Reshaping a nanobody against YvfG

We start with a nanobody of 126 residues and its target, the YvfG protein from Bacillaceae.

Target sequence: MNHQLFSVDYFVDSFEIYVKKHNDVKRQDAVNAYYRSVVSTLIQDRLTKNSEIMRRLRNLDEAYTTFTN

Starting design: EVQLQASGGGLVQAGGSLRLSCAASGRTYLRAIMAWFRQAPGKEREFVTAISQVDDRTSYTDSVKGRFTISRDNAKNTVYLEMNSLKPEDTAVYYCATAVFFFWDEVRREDFYDYWGQGTQVTVSS

This is the structural model for those sequences.
């Protein structure tokens, strides 16, 4: 297992990559769209134990704060 | 950024075996899904197989099931493709690719992948 996958650094970089790929919309709209997509995917994962899902969500939220107002 | 280096291609007779490697460097945590694609002369590049770095889920195109096996070695940031029972139809340049996003339903789409290696030639003679 990649211990850095789903880290805060991973999410920060993946937000940036997503925003760059979606430069046809406002930056904040792309940020929010990615955030919603990731939350949905993490919550729907029935194979991963709940404590790990919570870790991923906390890291996502921390990363998200670097892209919001 | 992620850099990918594919290797292990070569010339082999039909029925033979090869093992391809794809080594990643740079920000290697940006590898949620790794895949192999191939492009035969005069054809479009096509999906071969993918592996999730999260939970080891795999996907294979129908023509390679039972013959090809994808695997990973996280310590080396490397993904392997074991190719057995090779056929002349498997002749192609094999490209490894990685996606930053972990959206498994997208793994067969070429435009889902963010970083690509240069490819390695596999030639299967009759």
């Amino acid at each position: 297992m990649n211990h850095q996958l789903f880290s805060v650094d991973y999410f920060v970089d993946s937000f940036e990559i997503y925003v760059k790929k979606h430069n046809d919309v406002k930056r904040q709209d792309a940020v929010n769209a990615y955030y919603r997509s990731v939350v949905s995917t993490l919550i729907q994962d029935r194979l991963t134990k709940n404590s790990e899902i919570m870790r991923r969500l906390r890291n996502l939220d921390e990363a998200y704060t670097t892209f919001t107002n | 950024e992620v850099q990918l280096q594919a290797s292990g291609g070569g010339l082999v007779q039909a029925g033979g075996s090869l093992r391809l490697s794809c080594a990643a460097s740079g920000r290697t945590y940006l590898r949620a899904i790794m895949a192999w694609f191939r492009q035969a002369p005069g054809k479009e590049r096509e999906f071969v197989t993918a592996i999730s770095q999260v939970d080891d889920r795999t996907s294979y195109t129908d023509s390679v099931k039972g013959r090809f096996t994808i695997s990973r070695d996280n310590a080396k940031n490397t993904v392997y493709l074991e190719m057995n029972s090779l056929k002349p139809e498997d002749t192609a340049v094999y490209y490894c690719a990685t996606a930053v996003f972990f959206f498994w339903d997208e793994v067969r789409r070429e435009d889902f992948y963010d970083y690509w290696g240069q490819g390695t030639q596999v030639t299967v003679s009759s």

Nothing here is measured: every structure and every effect on binding is a model's prediction. Residues are numbered sequentially along each chain, not by an antibody scheme.

All three binding loops meet a largely helical surface. In CDR1, Arg27 forms a salt bridge and Tyr29 a hydrogen bond with target Asp13, while Leu30 lies against target Tyr10, Asp13 and Ile17. In CDR2, Val54 meets target Phe6. In CDR3, Val100 makes a backbone hydrogen bond with target Tyr10, and Asp114 pairs with target Lys21. The binder's Phe101, Phe102 and Phe103 spread over a patch that includes target Phe6, Tyr18 and Tyr34.

Is swapping the binder's leucine 30 to asparagine expected to increase affinity?

Result: No; a decrease is expected. Where leucine covers target Tyr10, Asp13 and Ile17, asparagine only grazes Asp13, and the binder's Tyr29 loses its hydrogen bond. A polar amide is probably a poor partner for an aromatic ring and an aliphatic side chain. Leucine stays.

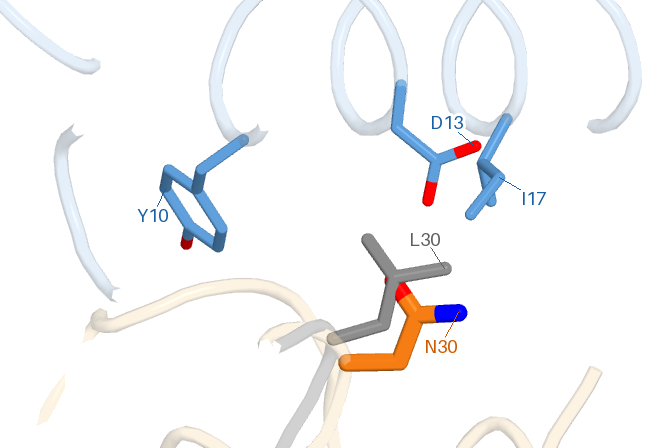
Leucine 30 to asparagine, with the old side chain in gray, the new in orange, and target Tyr10, Asp13 and Ile17 in blue. Here and below, any dashes link polar atoms that lie close in one sampled model; the text follows the consensus of the predictions, so the two can differ.

Does phenylalanine 101 to leucine, with aspartate 111 to glutamate, leave predicted binding unchanged?

Result: No, it is predicted to go down. Leucine keeps the ring's contacts with target Ser14, Tyr18 and Tyr34 but misses Ile17. Either acid at 111 merely brushes target Lys21, to which binder Phe112 gains a backbone hydrogen bond. Reduced coverage at 101 is a plausible cause, though the swaps are not separated. Neither is kept.

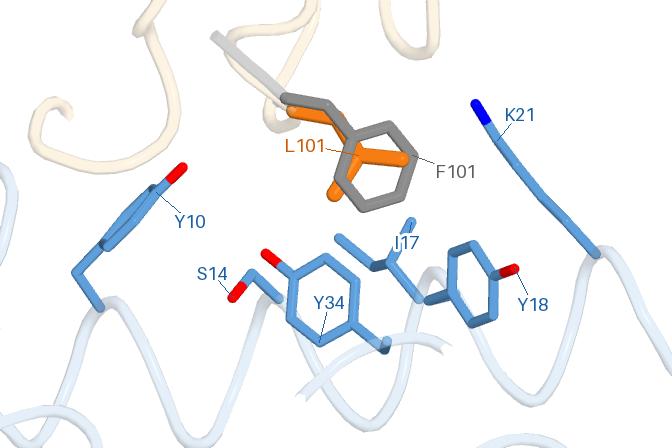
Phenylalanine 101 to leucine, among target Ser14, Ile17, Tyr18 and Tyr34.

True or false: tyrosine 29 to leucine, with phenylalanine 101 to histidine, strengthens modelled binding?

Result: False; modelled binding gets far weaker. Tyr29 ordinarily rests against target Gln4, Asp9, Tyr10 and Asp13, and Phe101 against the patch around target Tyr18. With one ring removed and the other made smaller and more polar, the binder cannot be placed reliably. The starting design stands.

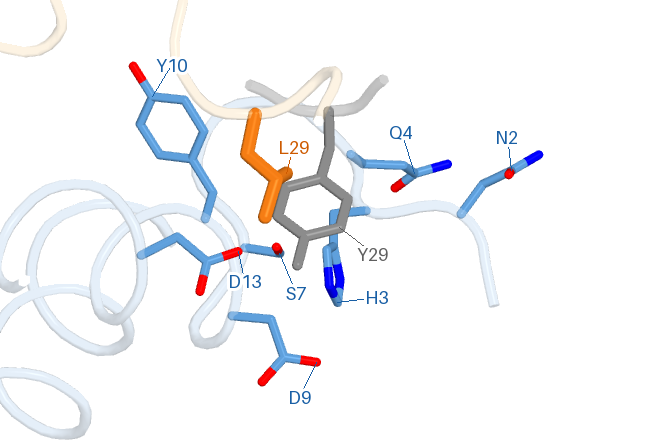
Tyrosine 29 to leucine, near target Gln4, Asp9, Tyr10 and Asp13.

Is the arginine 109 to alanine variant predicted to bind better, worse or the same?

Result: Better, in the model. Neither side chain touches the target steadily, so the effect seems indirect. Binder Arg57 now reaches target Leu47, while binder Phe102 leaves target Val38, Thr41 and Leu42. Removing a long, charged side chain may let the loops settle differently. This variant becomes the best design so far, and we build on it.

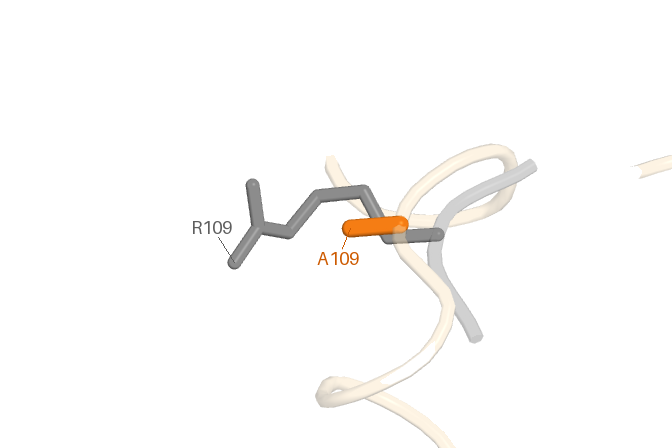
Arginine 109 to alanine, with no target residue close enough to be drawn.

Is predicted binding worse or better with phenylalanine 101 to serine and aspartate 114 to glutamate?

Result: Far worse, by prediction. Serine gives up the ring's broad contact and only skims target Tyr10 and Tyr34. Glutamate preserves the salt bridge to target Lys21 and adds contact with Ile17. Suspicion therefore falls on the missing ring, although the pair cannot prove it. Both swaps are dropped.

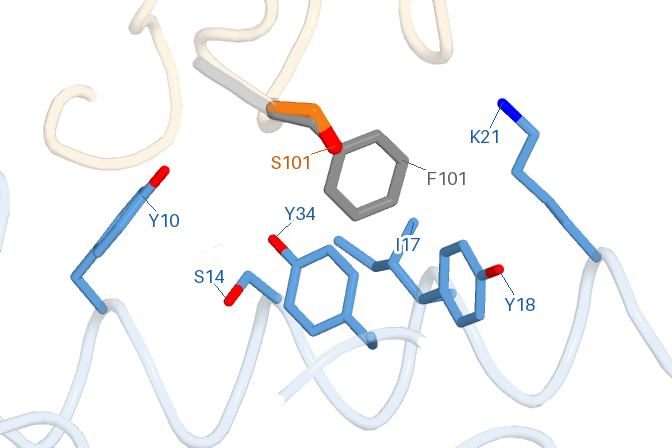
Phenylalanine 101 to serine, among target Tyr10, Ile17, Tyr18 and Tyr34.

How does phenylalanine 102 to proline look for binding?

Result: Poor; computed binding deteriorates. Proline still meets target Phe6 and adds Thr41, but binder Asp111 loses its backbone hydrogen bond with target Lys21, and binder Asp55 comes near the like charge of target Asp45. Proline restricts the backbone, which may shift how the binder sits. Phenylalanine stays.

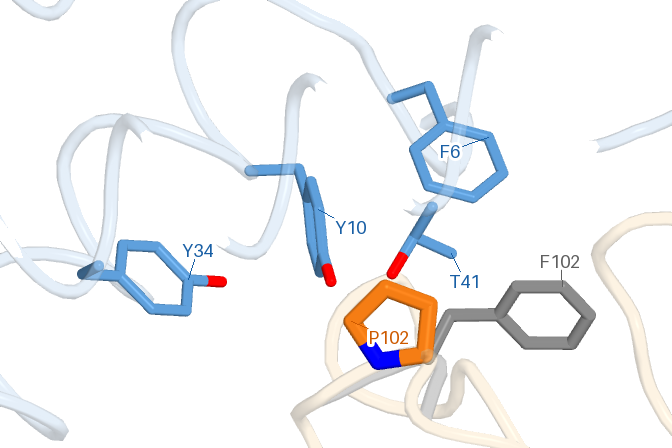
Phenylalanine 102 to proline, beside target Phe6, Tyr10, Tyr34 and Thr41.

Are aspartate 55 to leucine and aspartate 114 to lysine together expected to increase affinity?

Result: No; a large decrease is expected. Position 55 remains marginal, brushing target Asp45 instead of Leu47. Lys114 lies against target Ile17 but cannot pair with Lys21, and the link from binder Arg57 to target Leu47 disappears. A positive charge near the target's lysine may be costly, though the leucine could contribute. Neither is kept.

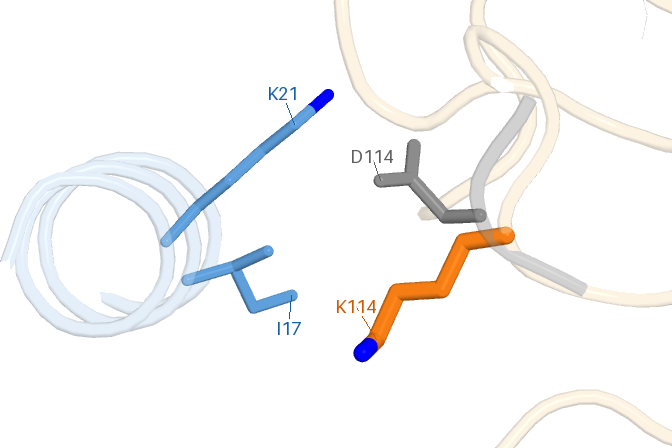
Aspartate 114 to lysine, beside target Ile17 and Lys21.

Does valine 54 to isoleucine leave predicted binding unchanged?

Result: No, it is predicted to fall sharply. Both side chains sit against target Leu5 and Phe6, yet binder Arg57 leaves target Leu47, and binder Asp111 loses its hydrogen bond with target Lys21. The site may be so snug that an extra carbon displaces other parts of the binder. Valine stays.

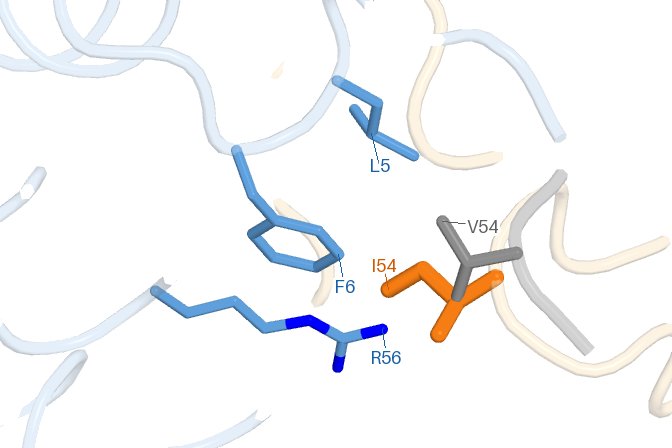
Valine 54 to isoleucine, near target Leu5, Phe6 and Arg56.

True or false: phenylalanine 101 to leucine, with alanine 109 back to arginine, strengthens modelled binding?

Result: False; modelled binding gets much weaker. Leucine again misses target Ile17. The earlier rearrangement also reverses: binder Phe102 returns to target Val38, Thr41 and Leu42, and binder Arg57 releases target Leu47. The variant probably pays both for the smaller side chain and for undoing a helpful swap, and we leave it behind.

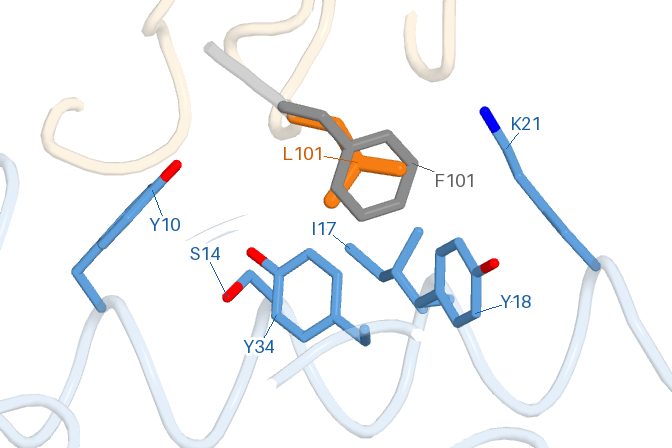
Phenylalanine 101 to leucine, with target Ser14, Ile17, Tyr18 and Tyr34.

Is the variant with alanine 32 to proline and aspartate 114 to asparagine better, worse or the same as the best design so far?

Result: Better, in predicted binding. Alanine scarcely reaches target Leu5 and Tyr10, whereas proline nestles against both. Asparagine gives up the salt bridge and only grazes target Ile17 and Lys21, and binder Val100 leaves target Ser14. Proline's added nonpolar surface and stiffness may outweigh those losses, but neither swap is tested alone. Both join Ala109 in the new best design so far.

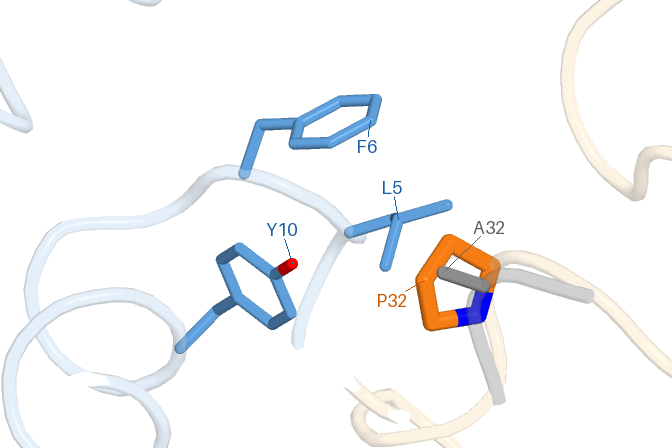
Alanine 32 to proline, beside target Leu5, Phe6 and Tyr10.

On this new background, is predicted binding worse or better with phenylalanine 102 to proline?

Result: Worse, the model predicts. Proline again touches target Phe6 and Thr41, and binder Asp55 again approaches target Asp45. This time binder Phe101 also loses target Ser14. The recurring approach of the acids suggests that repulsion is part of the cost. The swap is dropped.

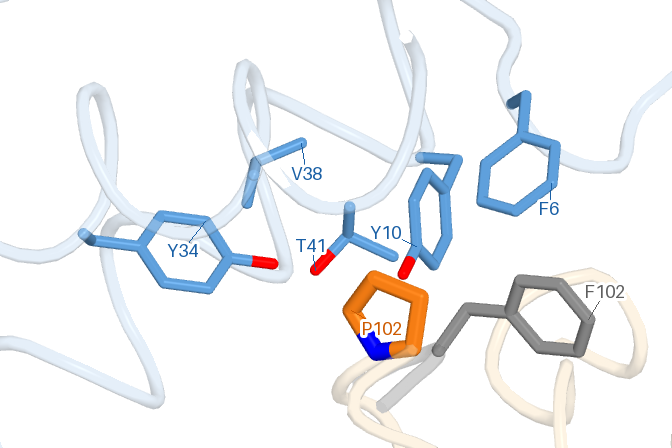
Phenylalanine 102 to proline, near target Phe6, Tyr34, Val38 and Thr41.

How does valine 54 to isoleucine look when combined with phenylalanine 102 to proline?

Result: Poor; computed binding deteriorates. Isoleucine retains target Leu5 and Phe6, and proline adds Thr41 to its Phe6 contact. Binder Asp55 takes over from Arg57 against target Leu47 and sits near target Asp45. The decline is milder than for isoleucine alone on the earlier background, so penalties need not simply add. Neither swap is kept.

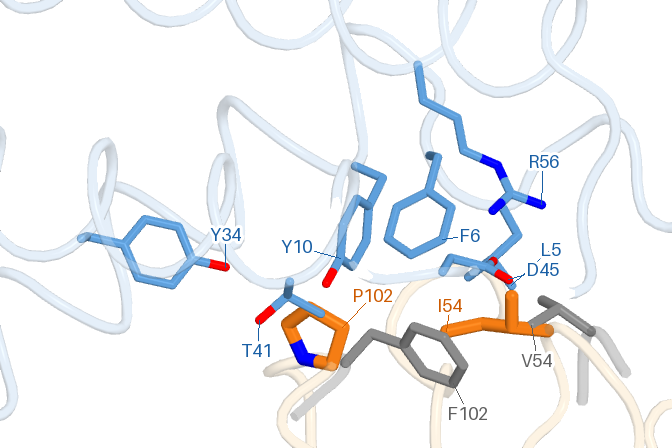
Valine 54 to isoleucine and phenylalanine 102 to proline, with target Leu5, Phe6, Thr41 and Asp45.

Are leucine 30 to valine and phenylalanine 102 to methionine expected to increase affinity?

Result: No; a large decrease is expected. No dependable arrangement of the complex emerges, so we cannot read new contacts. Valine may be too short to span target Tyr10, Asp13 and Ile17, and methionine offers target Phe6 no flat ring. Staying hydrophobic is apparently not enough, and the pair is discarded.

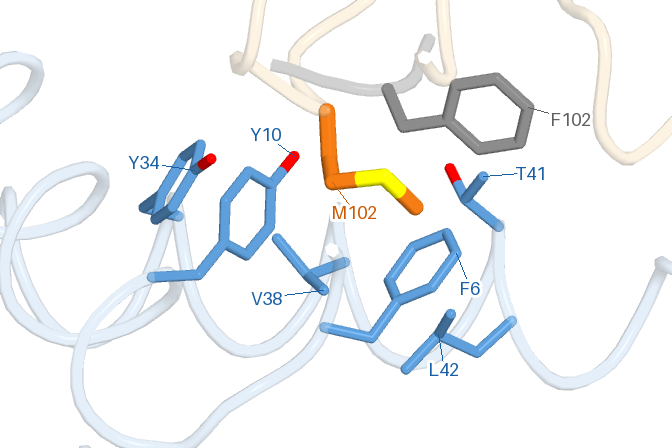
Phenylalanine 102 to methionine, with target Phe6, Tyr10, Val38 and Thr41.

Does glutamine 53 to alanine, with valine 54 to isoleucine, leave predicted binding unchanged?

Result: No, it is predicted to drop steeply. Position 53 has no stable target contact before or after. Isoleucine keeps target Phe6 but loses Leu5, binder Arg57 leaves target Leu47, and binder Phe102 regains target Val38, Thr41 and Leu42. Either swap could drive this shift, and neither goes forward.

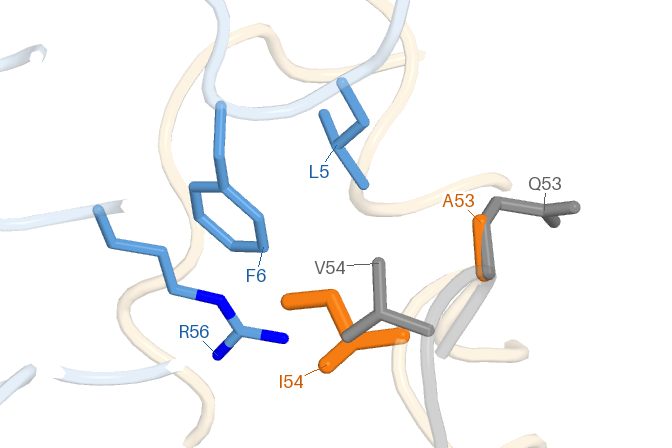
Glutamine 53 to alanine and valine 54 to isoleucine, near target Leu5, Phe6 and Arg56.

True or false: valine 54 to isoleucine, with glutamate 106 to arginine, strengthens modelled binding?

Result: False; modelled binding gets far weaker. Neither charge at 106 engages the target consistently. Position 54 again loses target Leu5, while binder Arg57 and Phe101 lose target Leu47 and Ser14, respectively. This fits the other isoleucine variants, though the charge reversal may matter too. Both are dropped.

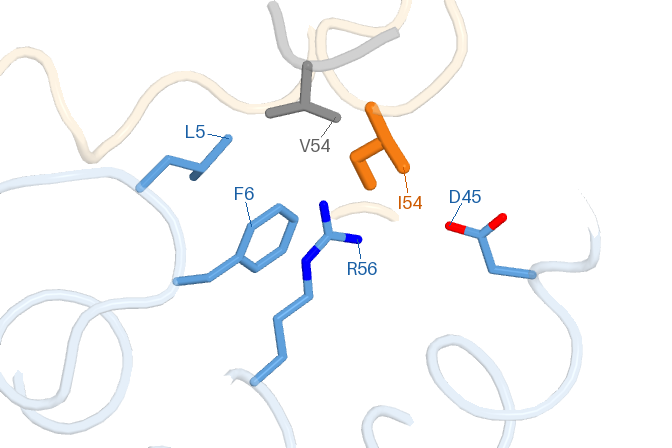
Valine 54 to isoleucine, with target Leu5, Phe6, Asp45 and Arg56.

Is the variant with tyrosine 29 to methionine and phenylalanine 102 to isoleucine better, worse or the same as the best design so far?

Result: Far worse, in predicted binding. The model finds no convincing placement. Methionine lacks the ring and hydroxyl that tyrosine offers target Tyr10 and Asp13, and isoleucine removes an aromatic partner for target Phe6. Either loss could be responsible, and both rings stay.

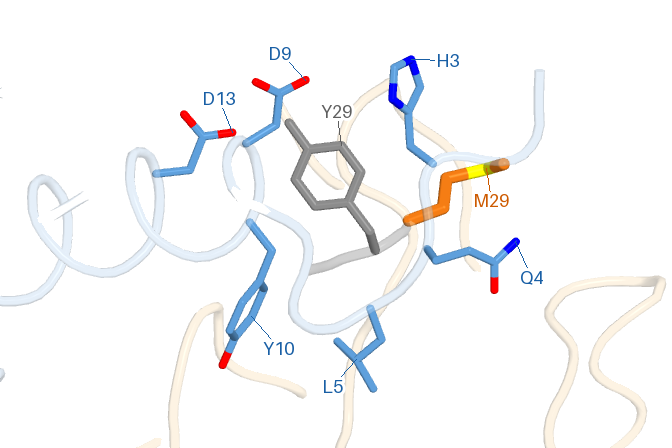
Tyrosine 29 to methionine, laid onto the earlier design's pose, near target Gln4, Asp9, Tyr10 and Asp13.

Is predicted binding worse or better with glutamine 53 to alanine and phenylalanine 102 to proline?

Result: Far worse, by prediction. Alanine lightly touches target Leu5, and proline again adds target Thr41. Binder Leu30 trades target Tyr10 and Asp13 for Leu5, and binder Asp55 replaces Arg57 against target Leu47. The fall exceeds that for proline alone, suggesting that losing glutamine adds a cost. Neither is kept.

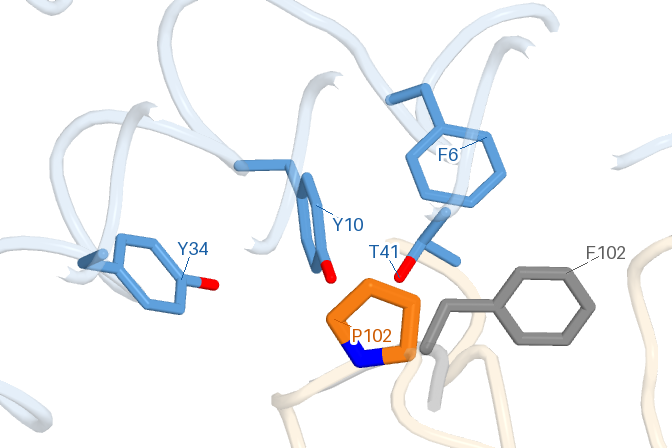
Phenylalanine 102 to proline, among target Phe6, Tyr10, Tyr34 and Thr41.

How does glutamine 53 to alanine look by itself?

Result: Very poor; computed binding deteriorates greatly. Glutamine has no steady target contact and alanine only grazes target Leu5, so the local contacts do not explain it. Elsewhere, binder Val54, Arg57 and Phe101 lose target Leu5, Leu47 and Ser14, respectively. Glutamine may support the loops from within, and it stays.

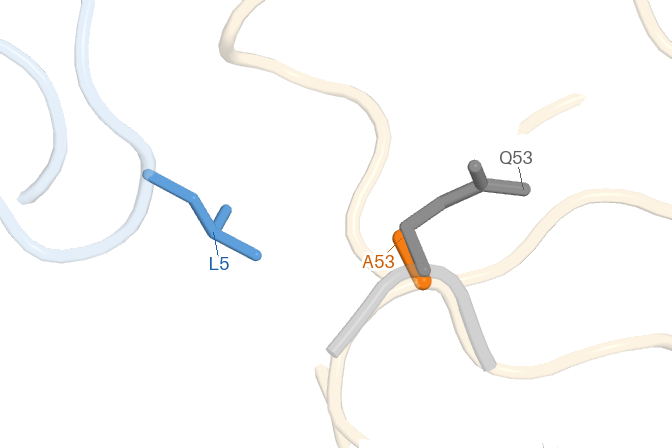
Glutamine 53 to alanine, near target Leu5.

The best design overall carries alanine 32 to proline, arginine 109 to alanine and aspartate 114 to asparagine. It is predicted to bind far better than the start, with a confidently modelled interface.

Final design: EVQLQASGGGLVQAGGSLRLSCAASGRTYLRPIMAWFRQAPGKEREFVTAISQVDDRTSYTDSVKGRFTISRDNAKNTVYLEMNSLKPEDTAVYYCATAVFFFWDEVRAEDFYNYWGQGTQVTVSS

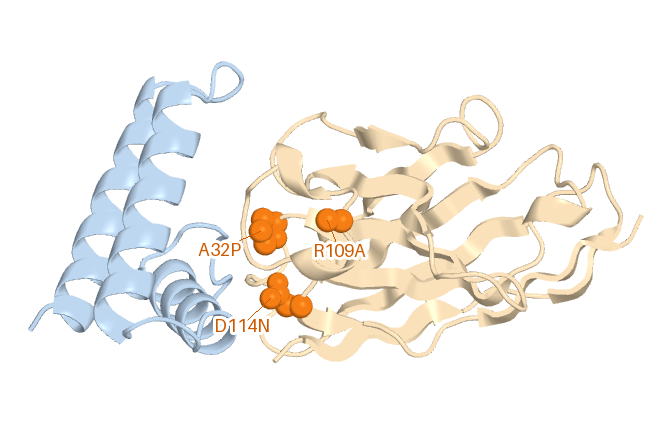
The whole final complex, with the target in pale blue, the binder in pale orange and the side chains that differ from the start as orange spheres.

What, then, does YvfG want from a binder? The predictions favor closely fitted aromatic and nonpolar side chains: Tyr29 and Leu30 around target Tyr10, Phe101 across target Ile17, Tyr18 and Tyr34, and Phe102 and a compact Val54 against target Phe6. Arg27, Val100 and Phe103 also carry the modelled interface, though no swap tests them. Pro32 against target Leu5 and Tyr10 is favored together with neutral Asn114, so the salt bridge to target Lys21 appears dispensable in that pairing.

Away from direct contact, the predictions favor Gln53 and Ala109, which accompany a pose where binder Arg57 reaches target Leu47. They disfavor asparagine at 30, alanine at 53, isoleucine at 54 and proline at 102. On the evidence of paired swaps, they also argue against lysine at 114 and against giving up the large rings at 29 and 101.